# Substitutions in a nanobody against a STAS/SEC14 domain-containing protein

The target is a STAS/SEC14 domain-containing protein from Thalassotalea.

Target sequence: MRESNASMHGYYQVSYENNIVIATLKGAWNENTAHAFSDDFKLEASALVANNWGHIVYLCDWEMGVPGVDKILESLVAWCIDNGLTHAAHVVGKSKITEKYAGKIVHSKDQIFTKQVFHDEQQALQWLSEFDYTLK

Starting nanobody, numbered sequentially rather than by an antibody scheme: QVQLQESGGGLVQPGGSLRLSCAASGSLSSFNSVGWYRQPPGKQREWVATITRSGRTAYADSVKGRFAISRDNAKNTVYLQMNDLKPEDTAVYYCNANEVFGESWGQGTQVTVSS

All structures and outcomes here are computed predictions, and none has been checked by experiment.

## Asn32Ser and Gly102Phe

This mutant ranks about level with the starting design, which remains the baseline. In CDR1, Ser32 keeps asparagine's contact with target Val77 and adds a backbone hydrogen bond to target Glu74. In CDR3, Phe102 preserves glycine's hydrogen bond to target Lys115, which runs through the binder's backbone and so needs no particular side chain.

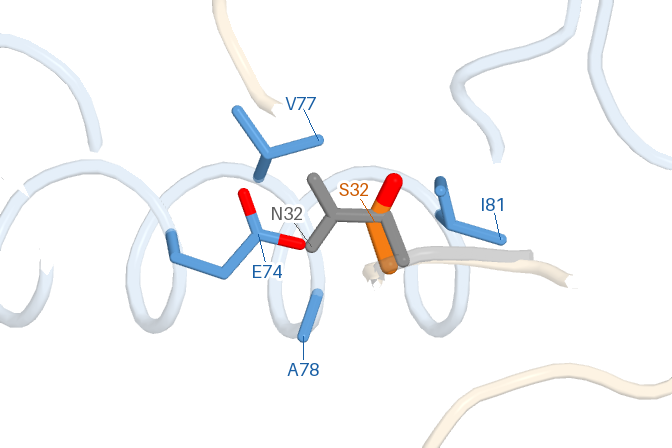
Asn32Ser near Glu74, Val77, Ala78 and Ile81, with the old side chain gray, the new one orange and target residues blue. Each close-up shows one of several predicted models, with close polar atoms joined by dashes; the text goes by what most predictions agree on, which may be fewer bonds.

## Thr52Asn, Val100Ala and Glu103Trp

The mutant underperforms heavily in silico, has no reliable pose and is dropped. In the baseline, Thr52 of CDR2 rests on target Ile112, while CDR3's Val100 covers target Leu73, Glu74 and Val77, and Glu103 meets target Lys100. Alanine probably covers too little of that helix, though any of the substitutions could be responsible.

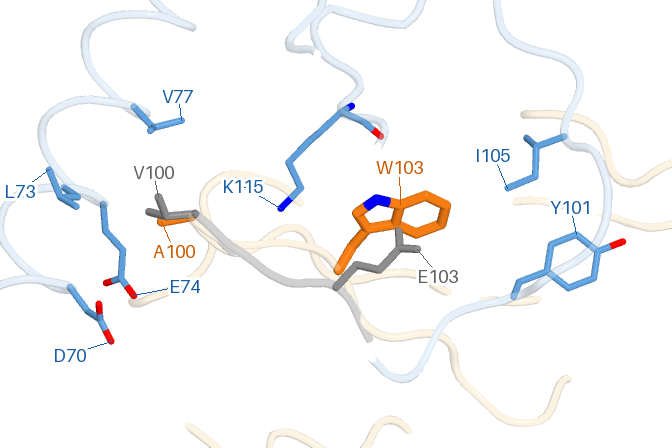
Val100Ala and Glu103Trp overlaid on the baseline pose, near target Leu73, Val77, Tyr101 and Ile105.

## Ser30Thr, Ser54Arg and Arg56Tyr

These substitutions rank far worse and leave the pose uncertain. CDR1's Ser30 only grazes the target, but in CDR2, Ser54 hydrogen-bonds to target Asp82 and Arg56 forms a salt bridge with it. Tyrosine cannot supply that charge, and arginine may be too large for position 54.

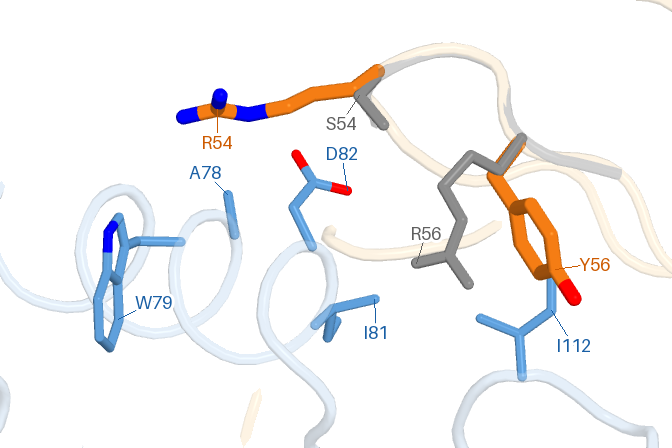
Arg56Tyr and Ser54Arg overlaid on the baseline pose, beside target Ile81, Asp82 and Ile112.

## Thr52Val, Asn98Gln and Glu103Asp

This combination outperforms the baseline in silico and replaces it. Valine exchanges threonine's hydroxyl for a methyl group and now packs against target Ile81 as well as Ile112, a good match for these nonpolar neighbors. In CDR3, the longer Gln98 hydrogen-bonds to target Lys115, which asparagine hardly reached, while the shorter Asp103 only brushes the target.

The new contacts plausibly outweigh some lost hydrogen bonds, including that from binder Ser54 to target Asp82, but no substitution can be credited alone.

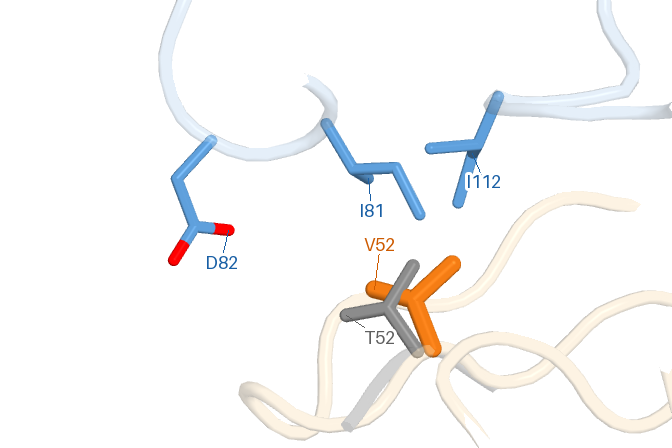
Thr52Val beside target Ile81, Asp82 and Ile112.

## Arg56Gly, Val100Pro and Gly102Asn

By the score, this mutant is greatly inferior, and no dependable pose emerges. Glycine removes Arg56's salt bridge to target Asp82. Proline restricts the CDR3 backbone where Val100 meets target Leu73 and Glu74, so it might also disturb the nearby bond from position 102 to target Lys115.

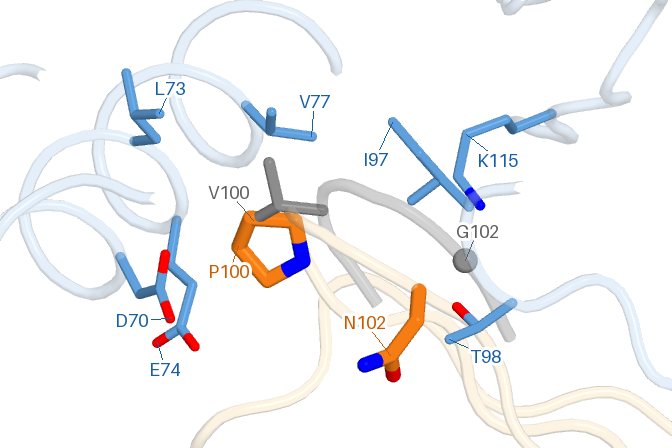
Val100Pro and Gly102Asn overlaid on the baseline pose, near target Leu73, Glu74 and Lys115.

## Thr57Arg and Phe101Tyr

The pair ranks worse and is not kept. CDR2 position 57 hardly touches target Ile112 with either side chain. CDR3's Phe101, however, occupies a largely hydrophobic pocket of target Leu25, Leu59, Trp62, Leu73 and His90. Tyrosine hydrogen-bonds to target Asp70 but loses Leu25, Leu59 and His90, and binder Gln98 loses its bond to target Lys115. The hydroxyl seems to draw the ring toward a polar partner at the expense of packing.

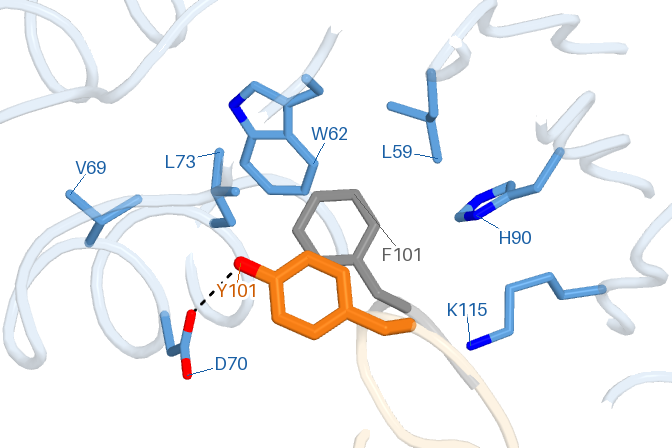
Phe101Tyr among target Leu59, Trp62, Asp70, Leu73 and His90.

## Arg56Lys, Gln98Ala and Asp103Arg

In silico, this mutant underperforms by a wide margin and adopts a different pose. Ala98 cannot make glutamine's hydrogen bond to target Lys115. Lys56 pairs with target Asp40 instead of Asp82, and Arg103 lands by target Val49, Asp82 and Asn83. These contacts belong to a relocated binder and say little about the original site.

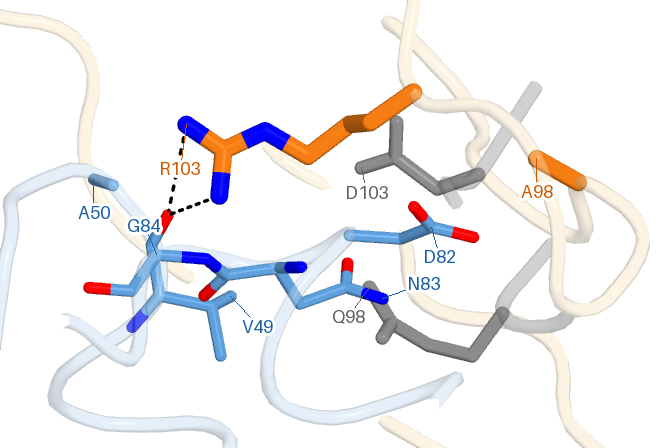
Asp103Arg and Gln98Ala, with the old binder overlaid on the new pose, near target Val49, Asp82 and Asn83.

## Asn32Leu and Ala58Ser

This mutant is superior by the score and becomes the baseline. Leu32 gives up asparagine's hydrogen bond to the backbone of target Glu74 but still covers target Val77, Ala78 and Ile81, a nonpolar helix face that should suit leucine. In CDR2, Ser58 keeps alanine's packing on target Ile112 and adds a hydrogen bond to its backbone. Binder Ser54 also regains its bond to target Asp82. Either substitution, or both, may explain the gain.

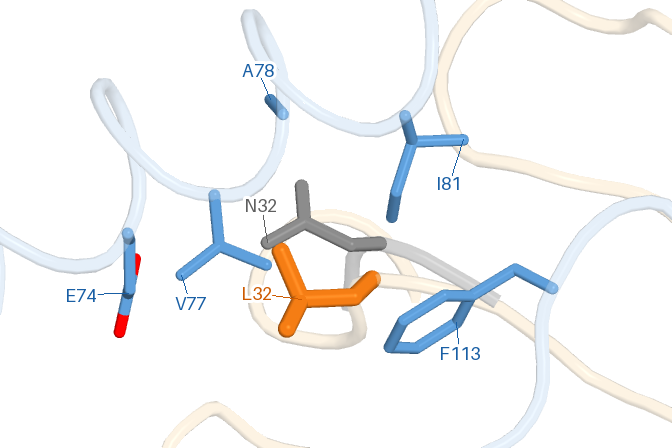
Asn32Leu beside target Glu74, Val77, Ala78 and Ile81.

## Arg56Tyr and Phe101Gly

The ranking is far worse, with no trustworthy pose. Glycine removes the ring that fills the pocket around target Leu59, Trp62 and Leu73, a likely major cost. The simultaneous loss of Arg56's salt bridge to target Asp82 prevents a clean attribution.

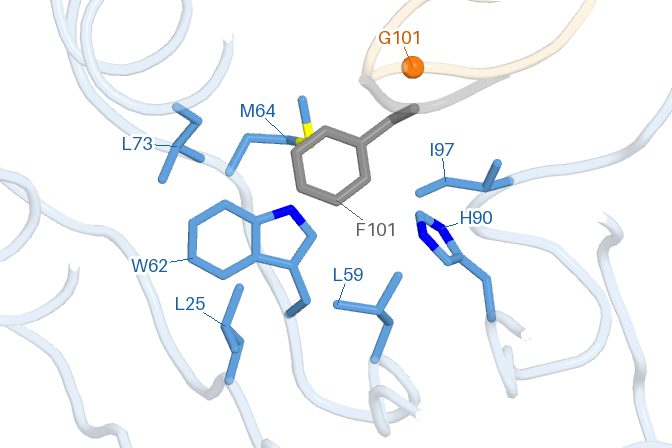
Phe101Gly overlaid on the baseline pose, among target Leu59, Trp62, Leu73 and His90.

## Ser54Gly and Ser58Leu

Replacing both serines yields a greatly inferior score and an unresolved pose. Their hydroxyls hydrogen-bond to target Asp82 and the backbone of target Ile112, respectively. Neither new side chain can do so, and leucine may crowd a space that accommodates alanine or serine.

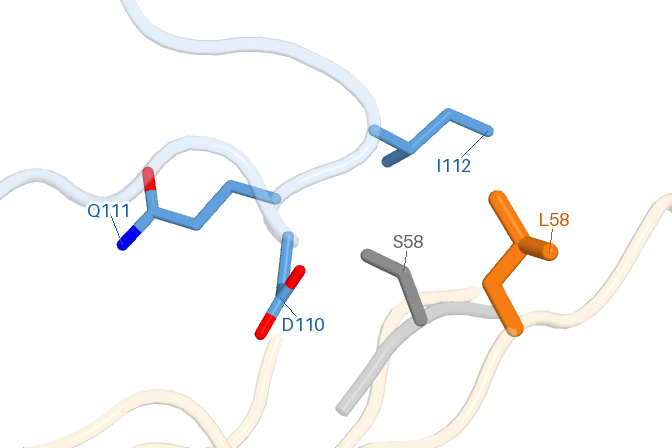
Ser58Leu beside target Asp110, Gln111 and Ile112.

## Ser30Asp and Arg56Ser

The mutant ties approximately with the baseline, which stays. Ser56 loses arginine's salt bridge to target Asp82, its hydrogen bond to the backbone of target Ile81 and most contact with target Ile112. Asp30 gains a salt bridge to target Lys71, although it lies near the like-charged target Glu74. Compensation is possible, but Arg56 is evidently dispensable here, so its loss alone may not explain earlier setbacks.

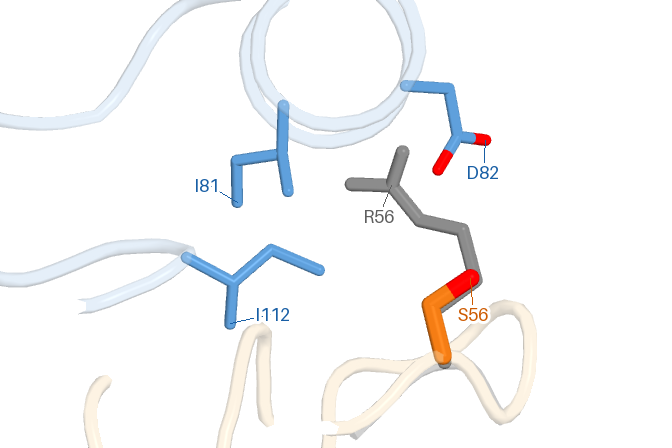
Arg56Ser beside target Ile81, Asp82 and Ile112.

## Thr50Leu, Arg53Asn and Val100Trp

This mutant ranks far below the baseline. In CDR2, Leu50 packs against target Ile112 and Phe113, which threonine only skimmed, while Asn53 loses arginine's salt bridge to target Glu74. Trp100 reaches target His90 but leaves Glu74. Binder Tyr37 and Gln98 lose their hydrogen bonds to target Gln111 and Lys115, suggesting that the added bulk unsettles the wider interface.

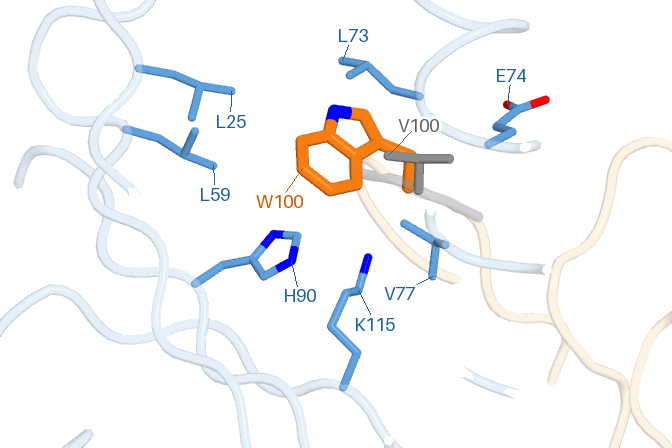
Val100Trp among target Leu73, Glu74, Val77 and His90.

## Val52Leu and Ser54Gly

The pair underperforms severely in silico. Leu52 touches target Ile81 and Ile112, as valine does, but Gly54 lacks serine's bond to target Asp82. Binder Arg56 also loses its polar contacts with target Ile81 and Asp82. A larger side chain at 52 or greater flexibility at 54 could be displacing CDR2.

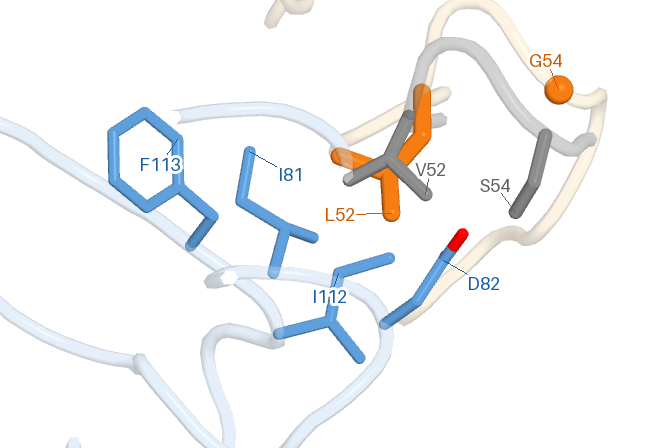
Val52Leu and Ser54Gly near target Ile81, Asp82, Ile112 and Phe113.

## Phe31Leu, Arg53Ile and Gly55Ser

The score is essentially unchanged, and the baseline stands. Positions 31 in CDR1 and 55 in CDR2 make no lasting target contact before or after. Ile53 trades arginine's salt bridge to target Glu74 for packing on target Ala78, which binder Leu32 relinquishes. That salt bridge therefore appears replaceable.

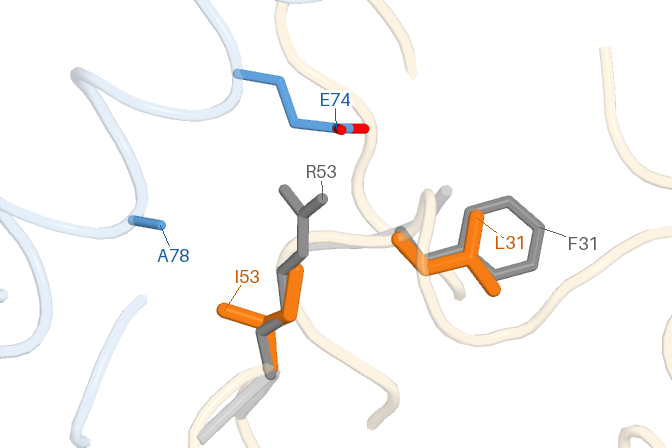
Arg53Ile and Phe31Leu, shown with target Glu74 and Ala78.

## Arg56Tyr, Val100Leu and Asp103Arg

This mutant ranks much worse, and its placement is uncertain. Tyr56 again gives up the salt bridge to target Asp82. Leucine may fit target Leu73 and Val77 less neatly than the compact Val100, and Arg103 would bring positive charge near target Lys100 and Lys115.

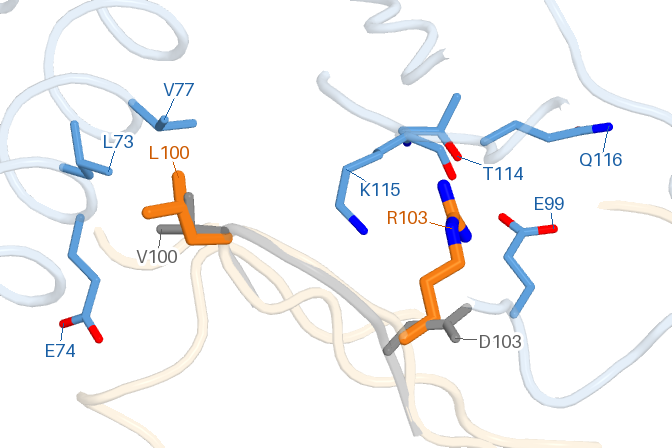
Val100Leu and Asp103Arg overlaid on the baseline pose, near target Leu73, Val77 and Lys115.

## Leu32Thr, Phe101Leu and Asp103His

The result is far inferior by the score, without a credible pose. Threonine offers target Val77, Ala78 and Ile81 less nonpolar surface than Leu32. Leu101 remains hydrophobic but may underfill the pocket around target Trp62. Asp103 makes only faint contact, so histidine's effect is hard to judge.

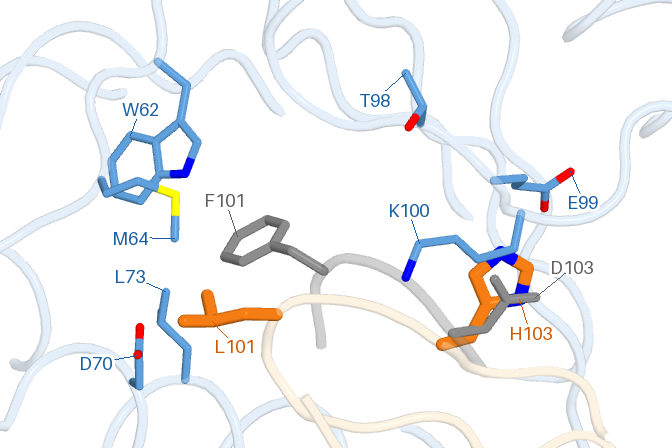
Phe101Leu and Asp103His overlaid on the baseline pose, near target Trp62, Leu73 and Lys100.

## The resulting design and the target's preferences

The best design carries Asn32Leu, Thr52Val, Ala58Ser, Asn98Gln and Glu103Asp. It ranks far better than the start, with a confidently predicted interface.

Final sequence: QVQLQESGGGLVQPGGSLRLSCAASGSLSSFLSVGWYRQPPGKQREWVATIVRSGRTSYADSVKGRFAISRDNAKNTVYLQMNDLKPEDTAVYYCNAQEVFGDSWGQGTQVTVSS

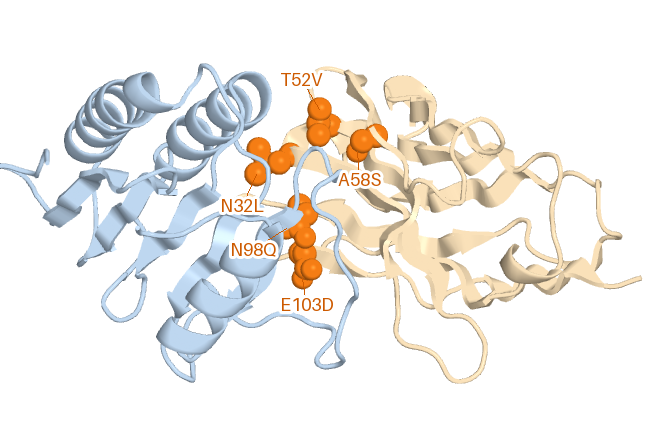
The final complex, with the target pale blue, the binder pale orange and side chains that differ from the start as orange spheres.

The predictions favor well-fitted nonpolar side chains at the binder's center: phenylalanine at 101 in the pocket around target Trp62, valine at 100 and leucine at 32 along the helix bearing target Val77, and valine at 52 between target Ile81 and Ile112. Binder framework residues Tyr37, Arg45, Trp47 and Trp105, never varied, support the target loop from Tyr101 to Gln111.

The favored polar residues on the binder are serines at 54 and 58, bonding to target Asp82 and the Ile112 backbone, and glutamine at 98 for target Lys115. Binder Arg53 and Arg56 meet acidic partners but can be replaced in some combinations.

The predictions discourage shrinking the binder's Phe101 or giving it a hydroxyl, replacing Val100 or Ser54, adding bulk at 52 or 58, and placing tyrosine at 56 or arginine at 103. Because every mutant combines substitutions, these preferences remain inferences.